# Designing a minibinder for an archaeal dephospho-CoA kinase

The target is a GTP-dependent dephospho-CoA kinase from Archaea.

Target sequence: MQLKQGERLRLPEELREELSRPTGTIYSDVKEIPVRENIISVGDETTNSLIDMGIRPILSIFDLRSRRMKFSDILLYKFPWRIIVKNAPGYITYDLFKSVRYALDNGIPAIQVIGEEDLASLVCIHHASMGVTIIYGIPNMGLALVKVDKDLKERTEIILGKMVIEDGA

Starting binder: MIIIRFELEKEKAIEFARRLKEKFKDNENVKVRKEAANPLSSVVFVNIDYDEDFDEEFDEIMKIYREVQ

This is the structural model for those sequences.
């Protein structure tokens, strides 16, 4: 891996529009999603929606910054042990990058991000096995489902390669 | 640094931390710390700090966690 301990990837401003475009299929109702297993969920509300349906993701990544206290209480109850990692907004830190691989390799059910987890879906696509479904929220649009395949991994590697490596914890 | 956090009732957290410290006393990369969730709660955090891969250590940690529960 090119990223070293203490480093982070910064999202350059020119990539923000590219990342704002939805990929995969968007569902406005979580009950209509066509998958029930091999799911990685990113985001507090996304994770709570899946749990409410009785779906347990293989990995959930959340920051507990929802203004609805109920979501935070539910997530803490459902995930009484988890990785804690710091990740500043607009970055992918080495620790986040390593934590996702580590969680997937060891069956750790959750990562709590101190900061923002917005870019974590890229890390999930990078590490996940083929056929895993990543589900994340898009504001005002619903839930995006992307199935990890070779094309998605290749596009994700291009995006990660355009990010700027910085020294910064 | 990766922190793995376990939330446990106080008596279980004490025993969990005790067993972890004994199991990993010769492993400088595995550091175990307890902290109170807040002064009024019976819940205690057991935090394990780790900055290298420890997959085999993780299996032992989970075994001890299940035994304390």
């Amino acid at each position: 891996m090119q990223l070293k301990q203490g480093e982070r990837l910064r999202l350059p401003e020119e990539l923000r529009e590219e990342l704002s475009r939805p990929t995969g299929t968007i569902y406005s109702d979580v009950k209509e999603i066509p998958v029930r297993e091999n799911i990685i969920s990113v985001g507090d509300e996304t994770t709570n929606s899946l749990i409410d349906m009785g779906i347990r993701p293989i990995l959930s990544i959340f920051d507990l910054r929802s203004r609805r206290m109920k979501f935070s209480d539910i997530l803490l109850y459902k995930f009484p042990w988890r990785i804690i990692v710091k990740n500043a907004p607009g970055y992918i830190t080495y620790d986040l990058f390593k934590s996702v691989r580590y969680a997937l390799d060891n069956g750790i059910p959750a990562i709590q991000v101190i900061g923002e987890e917005d870019l974590a879906s890229l890390v999930c696509i990078h590490h996940a096995s083929m056929g895993v479904t990543i589900i994340y929220g898009i504001p005002n649009m619903g839930l995006a489902l992307v199935k990890v395949d070779k094309d998605l991994k290749e596009r994700t590697e291009i995006i990660l390669g355009k990010m700027v490596i910085e020294d910064g914890a | 640094m990766i922190i793995i956090r376990f939330e446990l009732e106080k008596e279980k957290a004490i025993e969990f931390a005790r067993r972890l410290k004994e199991k990993f006393k010769d492993n400088e990369n595995v550091k175990v710390r307890k902290e109170a969730a807040n002064p009024l709660s019976s819940v205690v955090f057991v935090n394990i700090d780790y900055d290298e891969d420890f997959d085999e250590e993780f299996d032992e940690i989970m075994k001890i966690y299940r035994e304390v529960q």

Every structure here is computed, and every verdict on binding comes from prediction rather than measurement.

## Round 1: Met1Lys/Ile3Trp/Ile4Tyr

Problem: The starting binder is the reference. Its Met1 makes a backbone hydrogen bond with target Asp95, Ile3 pairs with and lies against target Ile84, and Ile4 grazes the surface. What do these swaps do?

Solution: The variant is a far poorer predicted binder, and the reference stays. No reliable pose emerges, so it is only a guess that the large rings crowd the binder's first strand.

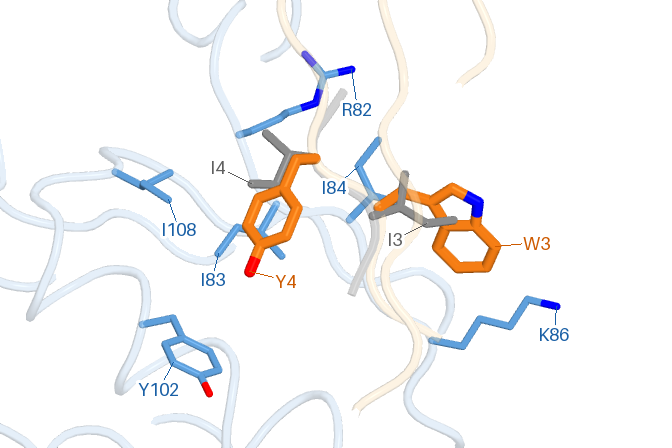
Ile3Trp and Ile4Tyr near target Arg82, Ile83, Ile84 and Tyr102, with old side chains gray, new ones orange and target residues blue. Only one of the repeated predictions is pictured each time, with dashes for its possible hydrogen bonds; the text goes by what most predictions agree on, which may be fewer bonds.

## Round 2: Ile2Met/Phe6Leu/Phe58Leu

Problem: Binder Ile2 rests on target Ile83 and Lys98, Phe6 on Trp81, and Phe58 on Trp81, Asn106 and Ile108. How do other hydrophobic side chains compare?

Solution: Binding is expected to be weaker, so the swaps are dropped. Met2 reaches target Ile83, Ser99 and Tyr102, and Leu6 keeps Trp81, but Leu58 trades its partners for Tyr102. Leucine may fill this patch less well than a ring.

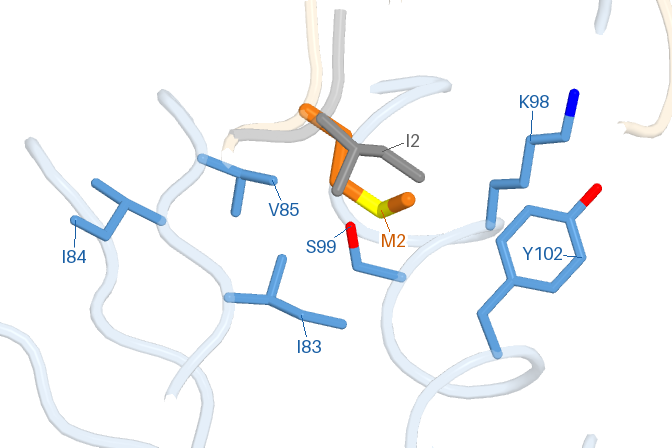
Ile2Met beside target Ile83, Lys98, Ser99 and Tyr102.

## Round 3: Ile2Ser/Ile3Val/Asp51Tyr

Problem: Binder Ile2 and Ile3 cover target Ile83, Lys98 and Ile84, while Asp51 has a backbone hydrogen bond with Lys98. What follows from replacing them?

Solution: The combination is predicted to be harmful and is discarded. Ser2 and Tyr51 only skim the target, and Val3 keeps its backbone pairing without packing against target Ile84. Lost hydrophobic burial is a plausible cause.

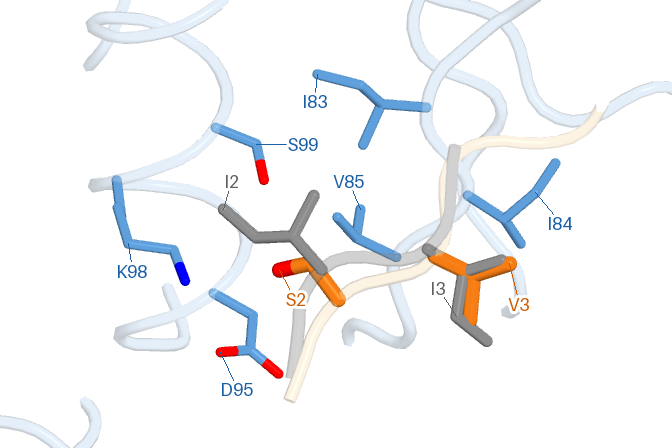
Ile2Ser and Ile3Val near target Ile83, Ile84, Val85 and Lys98.

## Round 4: Ile3Met/Ile4Phe/Met62Val

Problem: Binder Ile3 sits on target Ile84, Ile4 makes only glancing contact, and Met62 leans on Trp81. How does this reshaping fare?

Solution: It gives a poorer predicted binder, leaving the reference unchanged. Met3 keeps target Ile84, Phe4 settles against Ile83, Tyr102 and Ile108, and Val62 touches Trp81 and Tyr102. However, binder Phe58 leaves Trp81, so the new packing may displace the old.

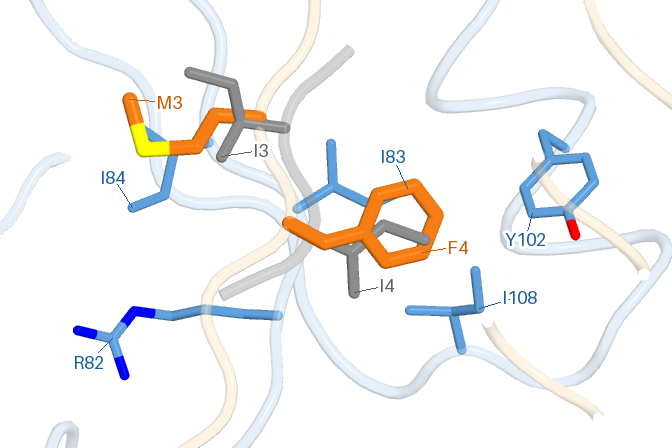
Ile3Met and Ile4Phe with target Ile83, Ile84, Tyr102 and Ile108.

## Round 5: Phe6Val/Glu7Trp/Phe58Asn

Problem: Binder Phe6 and Phe58 both meet target Trp81, while Glu7 pairs with the Pro80 backbone and forms a salt bridge with Arg82. What happens when all three change?

Solution: The variant is expected to be a much weaker binder and is set aside. It has no dependable pose. Removing both rings might strip the hydrophobic cover from target Trp81, though Trp7 could also contribute.

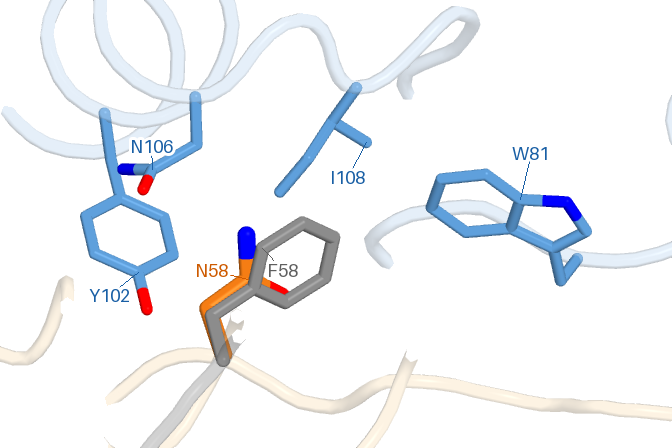
Phe58Asn, laid onto the earlier design's pose, near target Trp81, Tyr102, Asn106 and Ile108.

## Round 6: Glu52Tyr

Problem: Binder Glu52, in a loop, just brushes target Lys98. What does an aromatic ring do here?

Solution: The swap is predicted to be harmful and is not kept. Tyr52 merely grazes target Tyr102, and binder Glu7 loses its salt bridge. The ring gains little burial while removing a charge that may suit the nearby target Lys98 and Arg101.

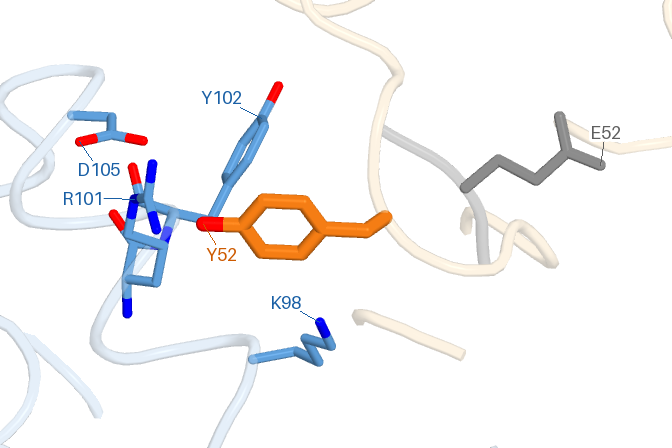
Glu52Tyr near target Lys98, Arg101, Tyr102 and Asp105.

## Round 7: Arg5His

Problem: Binder Arg5 lies on target Ile84 and pairs with the backbone of Arg82, close to that residue's positive charge. How does histidine compare?

Solution: This is a far better predicted binder and becomes the reference. His5 keeps the pairing, nestles against target Pro80 and Arg82, and hydrogen-bonds to the Pro80 backbone. A compact, mostly neutral ring probably fits well while relieving repulsion. Elsewhere, binder Asp55 gains a salt bridge with target Arg101, and Glu7 loses the one with Arg82.

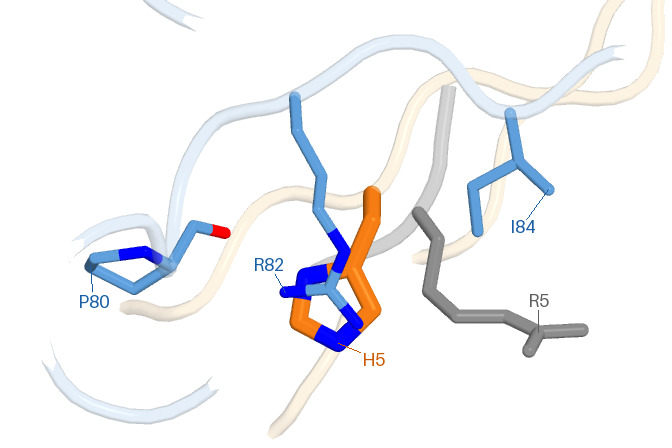
Arg5His with target Pro80, Arg82 and Ile84.

## Round 8: Glu7Asp/Asp51Glu/Asp53Asn

Problem: In the new reference, Glu7 rests on target Pro80, Asp51 grazes Gln5, and Asp53 forms a salt bridge with Lys98. How do chemically similar replacements fare?

Solution: Predicted binding is much weaker, so the reference stands. Asp7 stays on target Pro80 and Glu51 gains a backbone hydrogen bond with Gln5, but neutral Asn53 cannot make the salt bridge. Binder Asp55 also loses target Arg101, suggesting that disrupted charge pairing contributes.

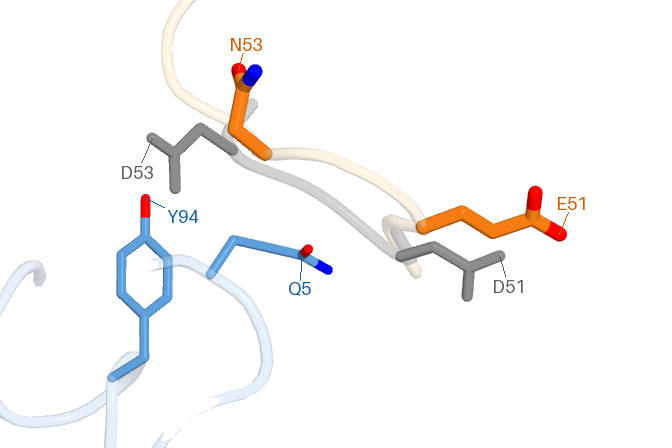
Asp53Asn and Asp51Glu near target Gln5 and Tyr94, with the old binder laid onto the new pose.

## Round 9: His5Trp/Glu7Trp/Asp53Gln

Problem: Binder His5 contacts target Pro80 and Arg82, Glu7 touches Pro80, and Asp53 pairs with Lys98. What do two tryptophans and an amide bring?

Solution: They yield a far poorer predicted binder and are dropped. Trp5 spreads to target Leu76 and Ile84, and Trp7 reaches Tyr77. The extra packing may not repay the loss of histidine's hydrogen bond to Pro80 and of the Lys98 salt bridge.

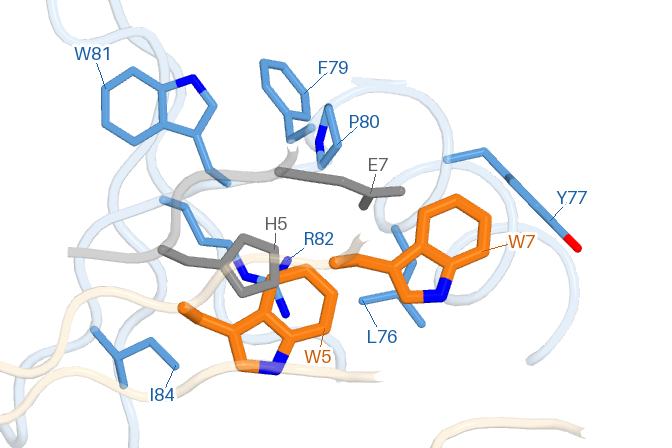
His5Trp and Glu7Trp beside target Leu76, Tyr77, Pro80, Arg82 and Ile84.

## Round 10: Glu7Asp/Asp55Asn/Met62Trp

Problem: Binder Glu7 lies on target Pro80, Asp55 bonds with Arg101 and Tyr102, and Met62 now covers Asn106 and Ile108. What is the effect of this set?

Solution: It is predicted to be very harmful, and nothing carries forward. Asp7 holds target Pro80 and Trp62 moves to Trp81, while Asn55 only brushes Asn106. The missing charge is one suspect, but binder His5 also loses its hold on target Pro80.

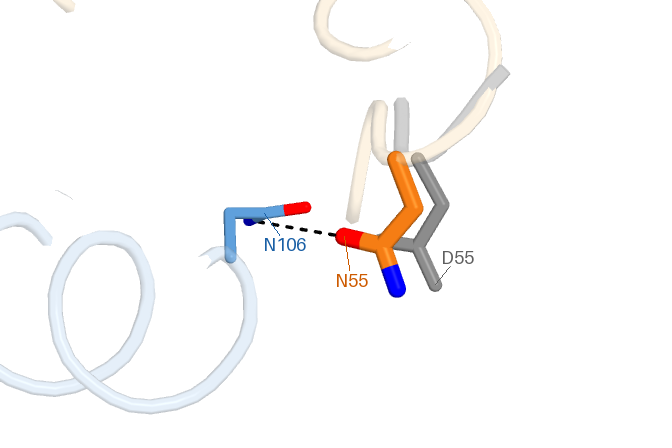
Asp55Asn near target Asn106, with the old binder laid onto the new pose.

## Round 11: Asp51Gly

Problem: Binder Asp51 has only slight contact with target Gln5. What happens without its side chain?

Solution: The variant is expected to be a weaker binder, and Asp51 stays. Gly51 makes a backbone hydrogen bond with target Gln5, but binder Asp53 loses its salt bridge to target Lys98. Glycine may loosen the loop that positions it.

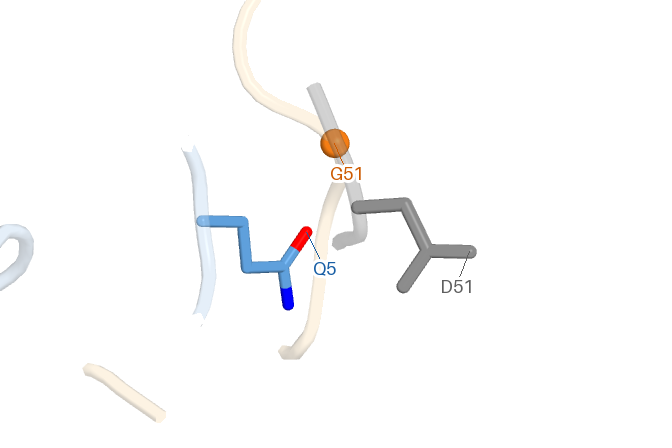
Asp51Gly beside target Gln5.

## Round 12: Glu7Gln/Phe45Tyr/Tyr50Ser

Problem: Binder Glu7 rests on target Pro80, Phe45 has no lasting target contact, and Tyr50 skims Gln5. How do these swaps fare together?

Solution: The result is a better predicted binder, and it takes over as the reference. Gln7 keeps target Pro80, Tyr45 stays clear, and Ser50 gains a backbone hydrogen bond with Gln5. Binder Ile2 and Phe58 both gain packing on target Ile83. The binder may seat more snugly, but no single swap can be credited.

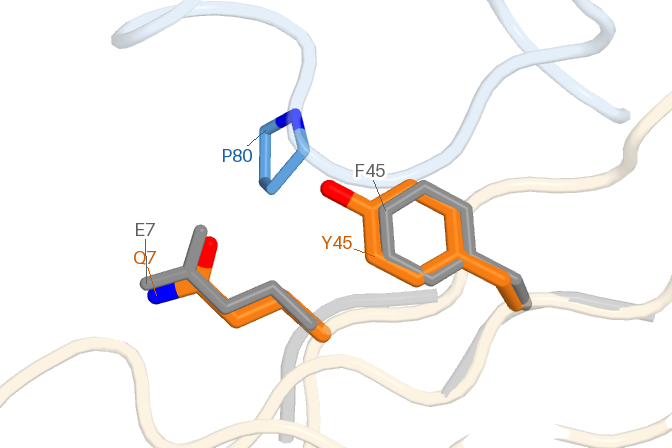
Glu7Gln and Phe45Tyr, with target Pro80.

## Round 13: Phe54Ala

Problem: Binder Phe54 leans against target Tyr102. How does a methyl group compare with the ring?

Solution: Binding is expected to be much weaker, so Phe54 remains. Ala54 still touches target Tyr102 and adds a backbone hydrogen bond, so contacts alone explain little. The ring may bury more surface or brace the binder's loop.

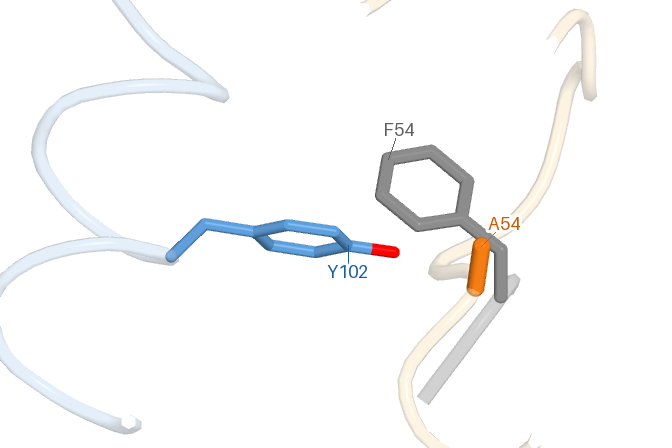
Phe54Ala beside target Tyr102, with the old binder laid onto the new pose.

## Round 14: Met62Ala

Problem: In this reference, Met62 on the second helix meets target Trp81 and Asn106. What does shortening it do?

Solution: The swap is predicted to be harmful and is discarded. Ala62 keeps both neighbours, but binder Asp55 loses its bonds to target Lys98 and Tyr102, and Ile2 leaves Ile83. Methionine may help set how the helix sits.

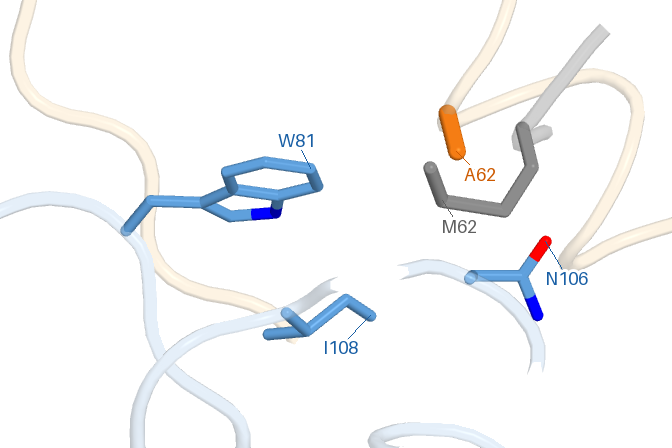
Met62Ala near target Trp81, Asn106 and Ile108.

## Round 15: Asp51Gly/Asp55Glu/Met62Ala

Problem: Binder Asp55 forms salt bridges with target Lys98 and Arg101 and hydrogen-bonds to Tyr102. How does a longer acid fare alongside the swaps from rounds 11 and 14?

Solution: This variant is a far poorer predicted binder, and the reference holds. Gly51 grazes target Gln5 and Ala62 keeps only Asn106. Glu55 retains Arg101 but loses Lys98 and Tyr102 and approaches the negative target Asp105. It may overreach, though the other swaps are each unfavorable alone.

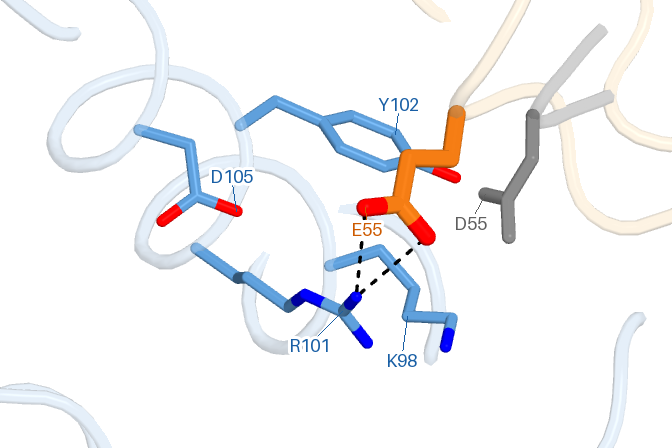
Asp55Glu among target Lys98, Arg101, Tyr102 and Asp105.

## Round 16: Ile4Val/Ser50Gly/Asp55Glu

Problem: Binder Ile4 skims target Trp81 and Arg82, Ser50 has a backbone hydrogen bond with Gln5, and Asp55 engages Lys98, Arg101 and Tyr102. What does glutamate do in this company?

Solution: The set is expected to bind far more weakly and is dropped. Val4 and Gly50 largely keep their predecessors' contacts, while Glu55 again holds only target Arg101. The repeat suggests that length matters as well as charge, although this swap is never isolated.

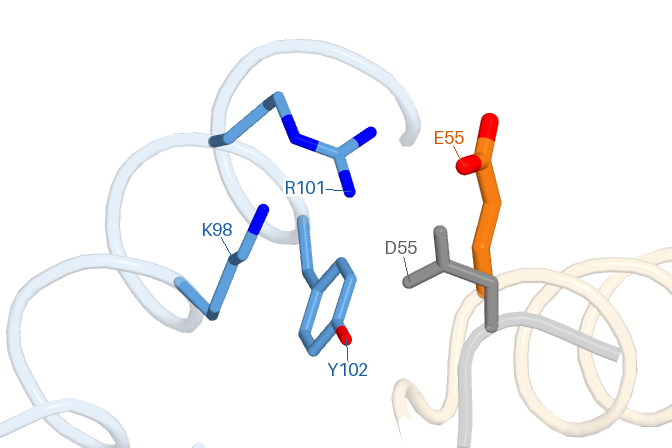
Asp55Glu with target Lys98, Arg101 and Tyr102.

## Round 17: His5Asp

Problem: Binder His5 hydrogen-bonds to target Pro80 and fits against Pro80 and Arg82. What does a negative charge do here?

Solution: It makes a poorer predicted binder, so histidine stays. Asp5 keeps the backbone pairing and forms a salt bridge with target Arg82, but gives up the ring's packing and hydrogen bond. Those seem to be worth more than the charge pair.

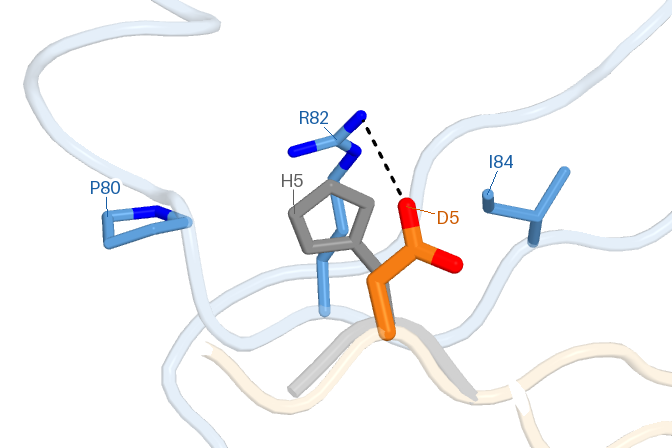
His5Asp with target Pro80, Arg82 and Ile84.

## Round 18: Ser50Gln/Asp53Leu/Phe54Gln

Problem: Binder Ser50 bonds with target Gln5, Asp53 with Tyr94 and Lys98, and Phe54 rests on Tyr102. How does the rebuilt loop perform?

Solution: The swaps are predicted to be very harmful and are not kept. Gln50 retains the backbone bond and adds packing on target Tyr94 and Asp95, but Leu53 and Gln54 make no lasting contact. Losing both the acid and the ring probably releases the loop from the target's helix.

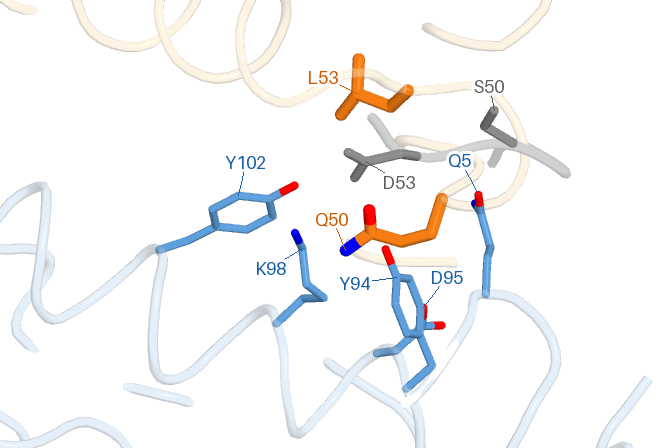
Ser50Gln and Asp53Leu near target Gln5, Tyr94, Asp95, Lys98 and Tyr102.

## What this target wants

The best design comes from round 12 and carries Arg5His/Glu7Gln/Phe45Tyr/Tyr50Ser. It is a far better predicted binder than the start, with a confidently modelled interface.

Final binder: MIIIHFQLEKEKAIEFARRLKEKFKDNENVKVRKEAANPLSSVVYVNIDSDEDFDEEFDEIMKIYREVQ

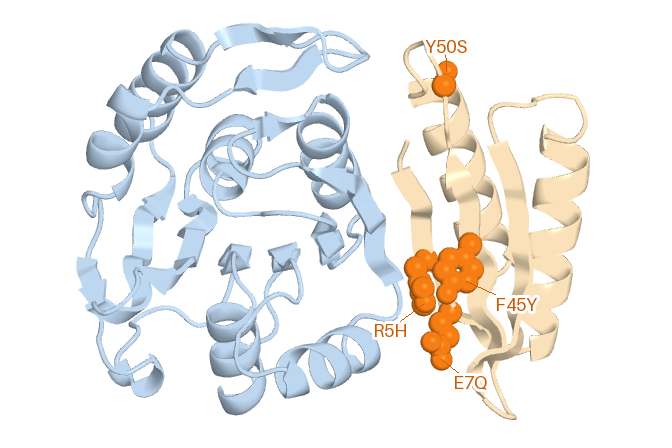
The whole final complex, with the target pale blue, the binder pale orange and side chains that differ from the start as orange spheres.

The predictions favor a binder strand that pairs with the target's backbone at Arg82 and Ile84, with isoleucines at binder positions 2 and 3 covering target Ile83 to Val85. At binder position 5, histidine beside target Pro80 and Arg82 outdoes both arginine and aspartate. Position 7 needs no salt bridge, and a neutral glutamine serves.

They also favor substantial hydrophobic side chains over target Trp81, Ile83, Tyr102 and Ile108, supplied by binder Phe6, Phe54, Phe58, Met62 and Tyr65. Single swaps support Phe54 and Met62 directly. Facing target Lys98 and Arg101, the preference is for short acids at binder positions 53 and 55, though that evidence comes from combined swaps.

The predictions argue against placing a positive charge at binder position 5, shrinking the hydrophobic anchors, neutralizing or lengthening those acids, and putting glycine at binder position 51 or tyrosine at 52. Larger rings at binder positions 3, 4, 5 and 7 appear only in variants with weaker predicted binding, even where they add contacts.